The starting design is a nanobody modelled against thioredoxin from Pezizomycotina, a small redox protein, and it sits over the target's active-site loop.

Target sequence: MASSGVHNLQAHNSKADFDSARAETGTLMVVDFFATWCGPCKAIAPQVVKMSSTYPSARFYKIDVDEVPEVAQELSIRAMPTFVLFKDGQEVATVVGANPTALEAAIKQHV

Starting nanobody: QVQLVESGGGLVQAGGSLRLSCAASGITSSIDGMGWYRQAPGKERELVAGIVIDTGTTYYADSVKGRFTISRDNAKNTVYLQMNSLKPEDTAVYYCAAIVRGEPSERYWGQGTQVTVSS

A model of the two together, with the target as the first chain:
Amino acid sequence: MASSGVHNLQAHNSKADFDSARAETGTLMVVDFFATWCGPCKAIAPQVVKMSSTYPSARFYKIDVDEVPEVAQELSIRAMPTFVLFKDGQEVATVVGANPTALEAAIKQHV
Amino acid sequence: QVQLVESGGGLVQAGGSLRLSCAASGITSSIDGMGWYRQAPGKERELVAGIVIDTGTTYYADSVKGRFTISRDNAKNTVYLQMNSLKPEDTAVYYCAAIVRGEPSERYWGQGTQVTVSS
Repeated sequence: MASSGVHNLQAHNSKADFDSARAETGTLMVVDFFATWCGPCKAIAPQVVKMSSTYPSARFYKIDVDEVPEVAQELSIRAMPTFVLFKDGQEVATVVGANPTALEAAIKQHV
Repeated sequence: QVQLVESGGGLVQAGGSLRLSCAASGITSSIDGMGWYRQAPGKERELVAGIVIDTGTTYYADSVKGRFTISRDNAKNTVYLQMNSLKPEDTAVYYCAAIVRGEPSERYWGQGTQVTVSS
């Protein structure tokens, strides 16, 4: 069973941990790319936590773009927040900006 | 177009102080957050300090806590980094960044200002 809650992929758990999580098959992976000093990132975070409970079959992660810059660079993350959705290792959707309606729609489509 | 201009860098003796400024121009909306980053030769760029503009909530890297202070002047779209008790390991190019509200909100970067702390 996929866990509720948002898993923080911090610098200590590196790009290798991201690659391993992305390679898991069968479930949707939702990744919140954020920065600590980003107002919209902080504002949407509680709604993302609630979505993690609403869609327990999906795996939710967050990545601080300053702690794990290599992943953000690889994915060309420019806007904060940016949500990237993966399934079976492939990027299936991106939601740019703090738009909870668009994010939830994308999750529903791919879960 | 959004531009961020850093100033205040220079050469300083260990134990000294510097004050960096970052002025944002070309803002047609509002700034959601601003931060200071640094990059030493051969190292990755790292966040030093950041501030959420609306609330004033601040963040500091552990290596600078108690020595550096970020502050803001919202009327001028400017943030400052007061750097006290400087150490040689603080030597780096310091970059300002801002997240400017838009659809979507995007992070913009300055060109950088050199800070060199001699032992």

Residues are numbered sequentially along each chain, not by an antibody scheme. All structures and binding effects here come from computation rather than measurement.

The target's W37 lies against the binder's framework residues Y37 and L47, V52 of CDR2, and A97, I99 and R107 of CDR3. Binder Y37 hydrogen-bonds to target W37 and D66, and R107 forms a salt bridge with that same aspartate. The binder's S105 and R107 also make backbone hydrogen bonds to target M80 and R78, respectively. Each mutant is compared with the reference, meaning the best design so far.

Mutant G33N has lower predicted affinity than the reference. The CDR1 glycine only grazes target W37, and with asparagine there the binder finds no reliable pose. The site may lack room for a side chain, or the loop may need glycine's flexibility.

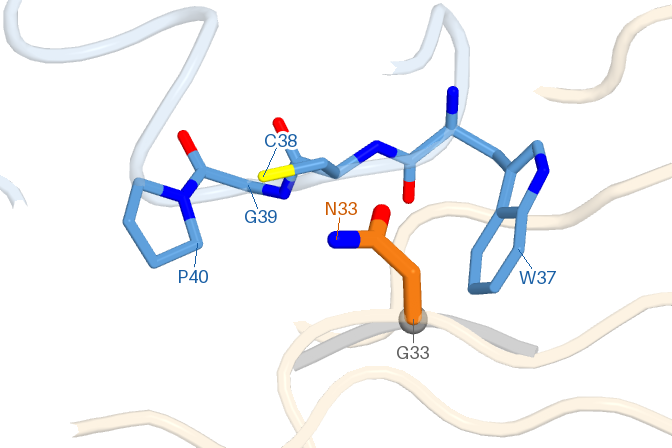
G33N laid onto the earlier design's pose near target W37 and P40, with the old side chain gray, the new one orange and target residues blue. The close-ups each come from a single predicted structure, whose polar contacts are dashed; the text follows the consensus of the predictions, so the two can differ.

Predicted binding by the D32E mutant trails that of the reference. The CDR1 aspartate rests against target P40. Glutamate keeps the charge and adds a methylene, yet the binder's placement becomes uncertain, suggesting that charge alone is not enough.

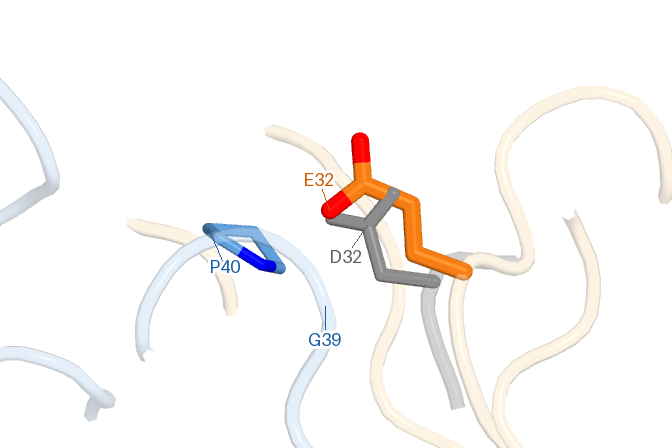
D32E beside target G39 and P40.

Introduced into this binder, R107S is a predicted setback. Arginine lies against target W37 and M80, pairs with D66 and bonds to R78 through its backbone. Serine is too short and has no charge to replace the side-chain interactions, which may be why no dependable pose emerges.

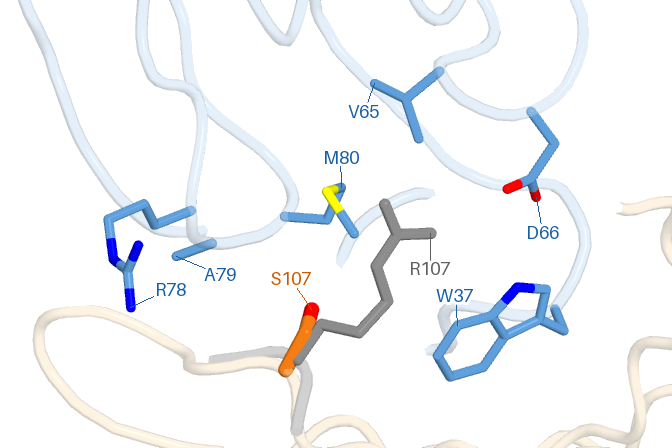
R107S with target W37, D66, R78 and M80.

The double mutant D32F/G35L has lower computed affinity than the reference. It replaces the aspartate on target P40 with a ring and puts leucine at a glycine that just brushes target W37. The complex is no longer modelled with confidence, and either mutation could be responsible.

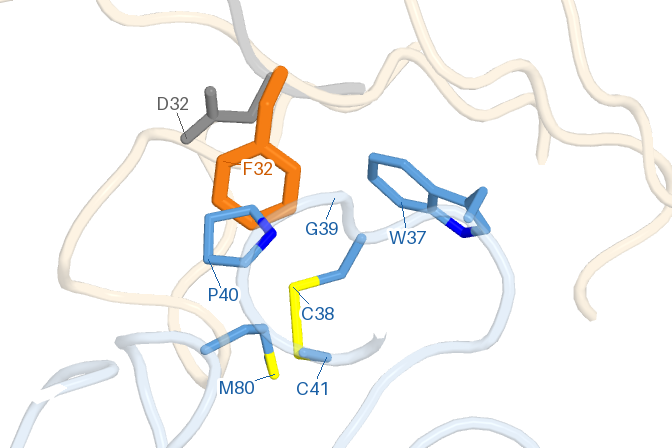
D32F laid onto the earlier design's pose, near target W37, P40 and M80.

Predicted binding by the Y59T mutant surpasses that of the reference. Both tyrosine and threonine at this CDR2 position contact target T36, so the contacts do not explain the gain. A compact side chain may simply fit this spot more easily. Y59T is carried forward.

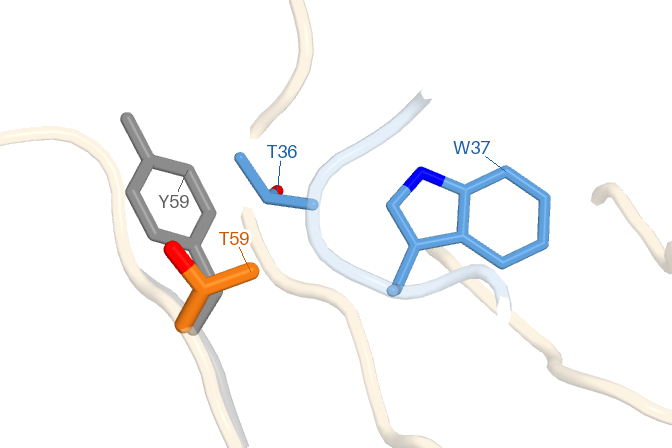
Y59T beside target T36 and W37.

Introduced together, V52I and I99L are a predicted improvement. In CDR2, isoleucine keeps valine's contacts with target W37 and K42 and also reaches C38 and G39. In CDR3, leucine stays against target W37 and C38 but gives up M80. These hydrophobic residues may fit the active-site loop more closely, though neither can be credited alone. Both join Y59T in the reference.

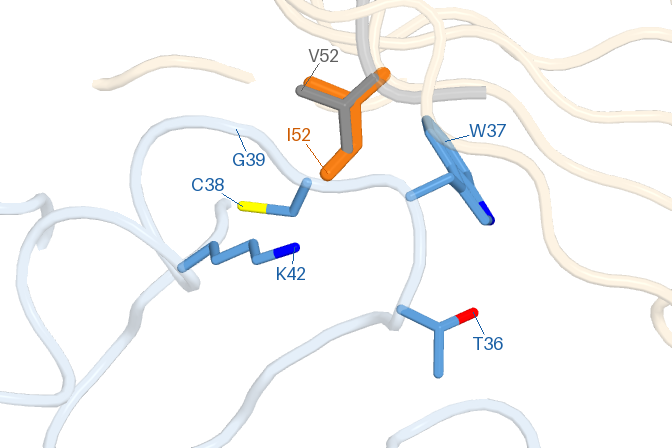
V52I among target T36, W37, C38, G39 and K42.

Mutant G35R/R107N has far lower predicted affinity than the reference. A long, charged side chain replaces the glycine near target W37, while asparagine removes the charge that paired with target D66. No trustworthy pose results. Crowding and the missing salt bridge are both plausible causes.

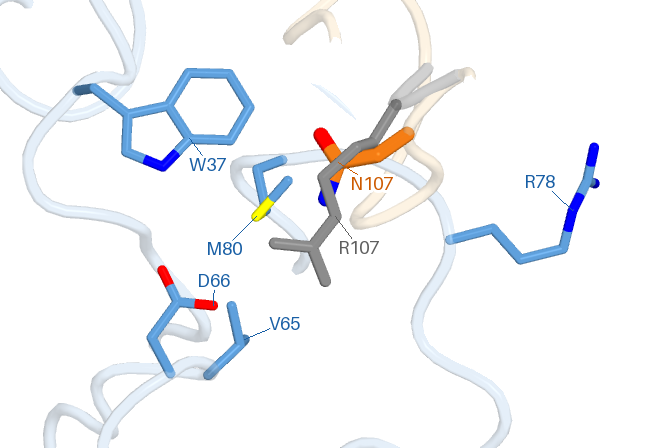
R107N laid onto the earlier design's pose, with target W37, D66, R78 and M80.

Computed binding by the D32Q mutant falls far behind that of the reference. Glutamine is neutral and longer than the aspartate that touched target P40, and the binder's placement becomes unreliable. Together with D32E, this suggests that a short side chain suits the position.

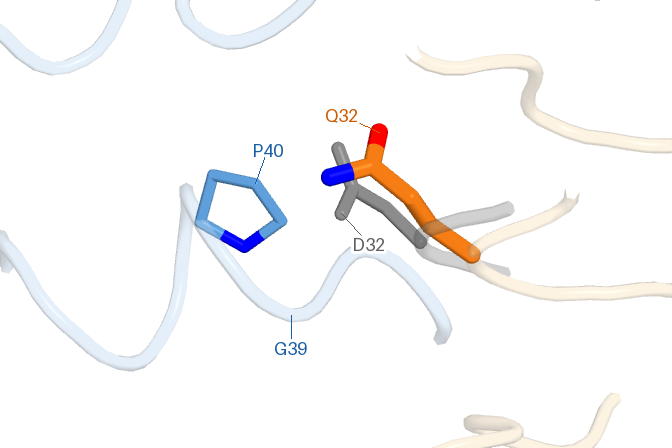
D32Q beside target G39 and P40.

Introduced into this binder, P104Y is a predicted improvement. The CDR3 proline touches target A79 and V96. Tyrosine keeps only V96, while the binder's E106 regains a contact with A79 that it had in the starting design. The ring may cover the hydrophobic valine well, or removing proline may let the loop settle. P104Y is carried forward.

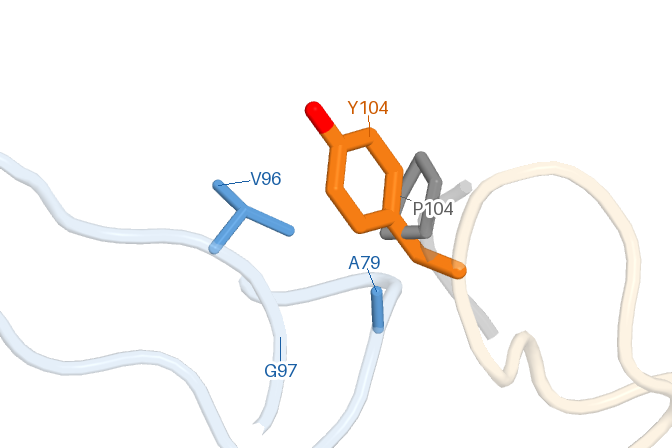
P104Y with target A79, V96 and G97.

Mutant R101Y has far lower predicted affinity than the reference. This CDR3 arginine only skims target P40, and tyrosine makes no lasting contact with the target. Elsewhere, binder E106 leaves target A79, and R107 loses its backbone bond to target R78. A residue with little direct contact may still help shape the loop that makes those interactions.

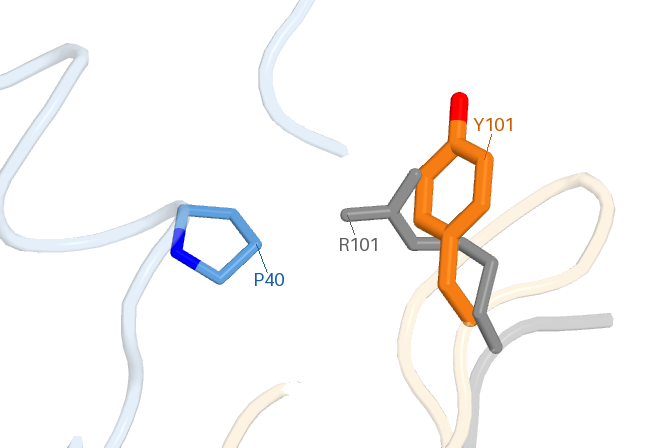
R101Y near target P40.

Predicted binding by the D32E mutant, now built on the updated reference, again falls short. This time glutamate is seen against target P40, as aspartate was, but binder E106 loses its contact with target A79. The longer side chain may shift the binder, although the contacts do not show how.

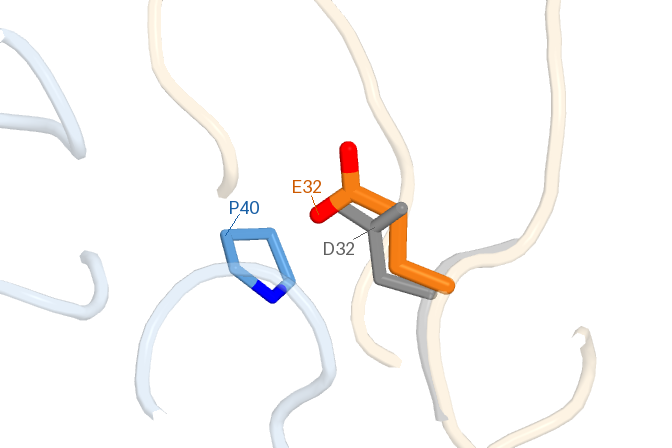
D32E beside target P40.

Introduced together, G50Y and S105K are a large predicted setback. The CDR2 glycine lies at the fringe of target W37, and the CDR3 serine bonds through its backbone to target M80. Both replacements add considerable bulk, and the binder has no convincing pose. Their effects cannot be separated.

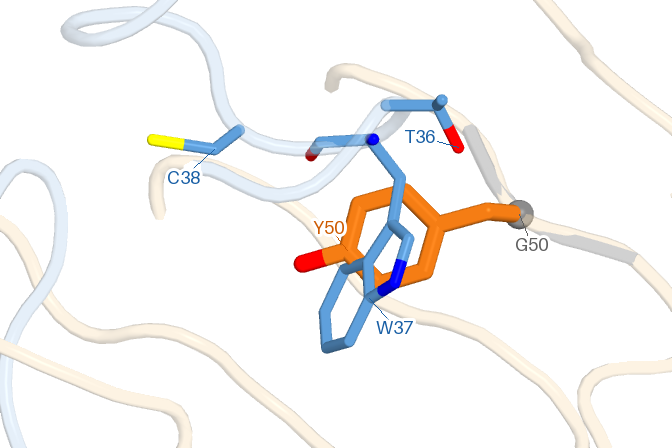
G50Y laid onto the earlier design's pose, near target T36, W37 and C38.

Mutant A98F/S105Y has far lower computed affinity than the reference. In CDR3, F98 makes as little contact with target W37 as alanine did. Y105 keeps the backbone bond to target M80 and adds contacts with P40 and G97. However, binder T59 loses target T36 and E106 loses A79, so the added bulk may displace the binder from contacts it already had.

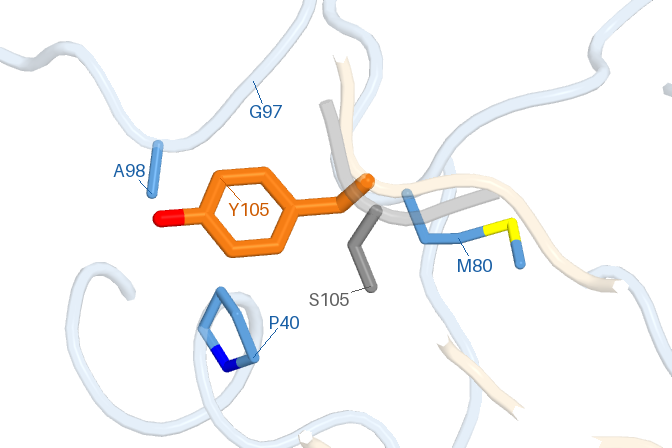
S105Y with target P40, M80 and G97.

Predicted binding by the G35I/I51T mutant lags far behind that of the reference. Both original residues, in CDR1 and CDR2 respectively, have only marginal contact with target W37, and the mutant cannot be placed reliably. Isoleucine at 35 could crowd the tryptophan, while threonine at 51 could loosen the nanobody's own packing.

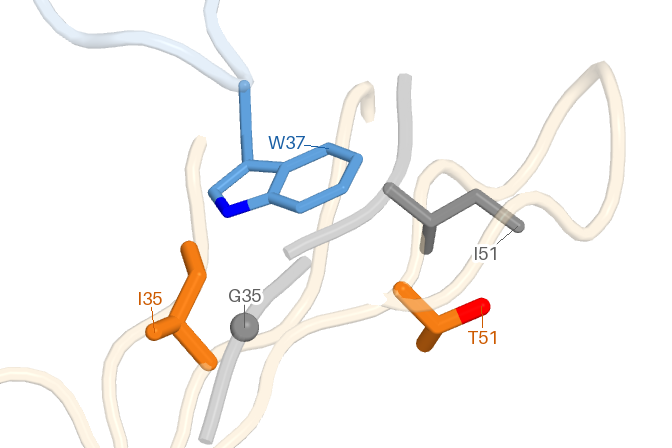
G35I and I51T near target W37.

Introduced together, T57Y and S105M are a large predicted setback. In CDR2, tyrosine lies against target K42, which threonine hardly reached. M105 keeps the backbone bond to target M80 and touches P40, and binder D32 gains a hydrogen bond to the backbone of target G39. Only the contact between binder E106 and target A79 is lost. The contacts do not account for so large a drop, and they caution against equating more contact with a better design.

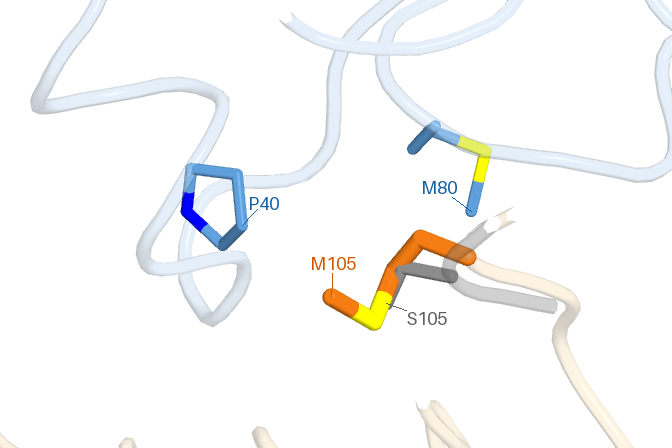
S105M with target P40 and M80.

Mutant G35Y has far lower predicted affinity than the reference. Replacing the glycine next to target W37 with a large ring leaves no credible pose. This mutation isolates position 35, and it agrees with the double mutants carrying leucine, arginine or isoleucine there. Glycine probably leaves space that the tryptophan needs.

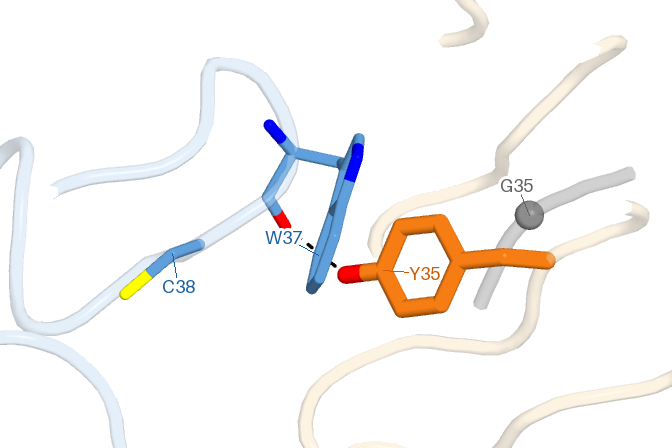
G35Y near target W37 and C38.

Computed binding by the G33D mutant falls far behind that of the reference. As with asparagine, replacing this glycine at the edge of target W37 leaves the pose uncertain. Neutral and charged replacements both fare worse, which points to limited space or a backbone shape that needs glycine.

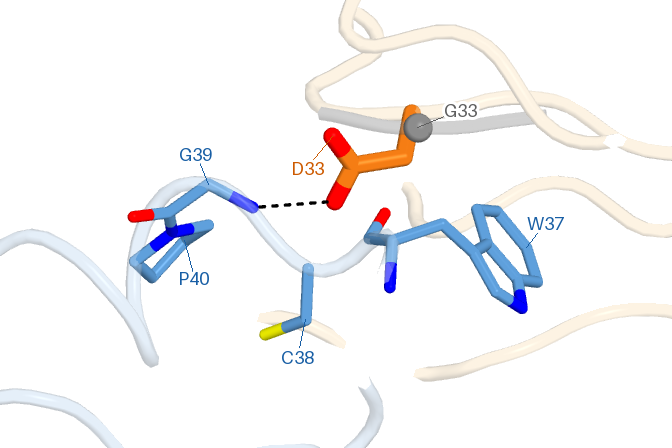
G33D with target W37, C38, G39 and P40.

The best design overall carries V52I, Y59T, I99L and P104Y. Its predicted binding is far better than that of the starting design, and its interface is modelled with confidence.

Final nanobody: QVQLVESGGGLVQAGGSLRLSCAASGITSSIDGMGWYRQAPGKERELVAGIIIDTGTTTYADSVKGRFTISRDNAKNTVYLQMNSLKPEDTAVYYCAALVRGEYSERYWGQGTQVTVSS

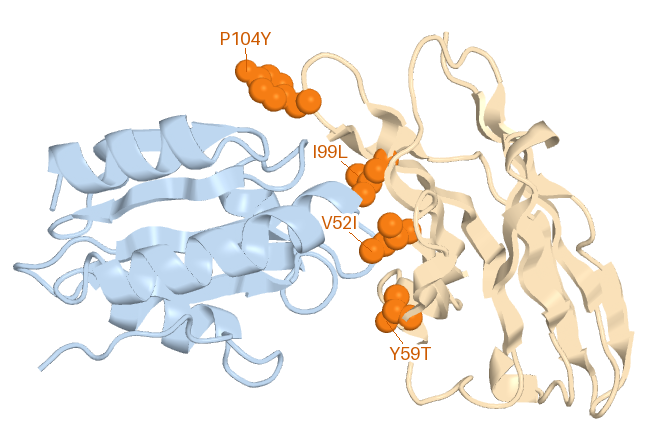
The whole final complex, with the target pale blue, the binder pale orange and the side chains that differ from the start as orange spheres.

For this target, the predictions favor a close, largely hydrophobic fit around its W37, supplied by the binder's Y37, L47, I52, A97, L99 and R107. Aliphatic side chains at 52 and 99 suit the active-site loop, with isoleucine and leucine favored as a pair. Target D66 is served by a hydrogen bond from binder Y37 and a salt bridge from R107, while the CDR3 backbone at 105 and 107 pairs with target M80 and R78. Around this center, the models prefer a compact threonine at 59 against target T36, a tyrosine at 104 against V96 and a short aspartate at 32 against P40, with binder E106 resting on A79.

The predictions also favor keeping the binder's glycines at 33 and 35 and its arginines at 101 and 107, and they discourage lengthening residue 32. Larger side chains at 50, 57, 98 and 105, and threonine at 51, appear only in unfavorable double mutants, so they call for caution but are not individually ruled out. Above all, the models argue against adding bulk near the target's W37 merely because a binder residue makes little contact there.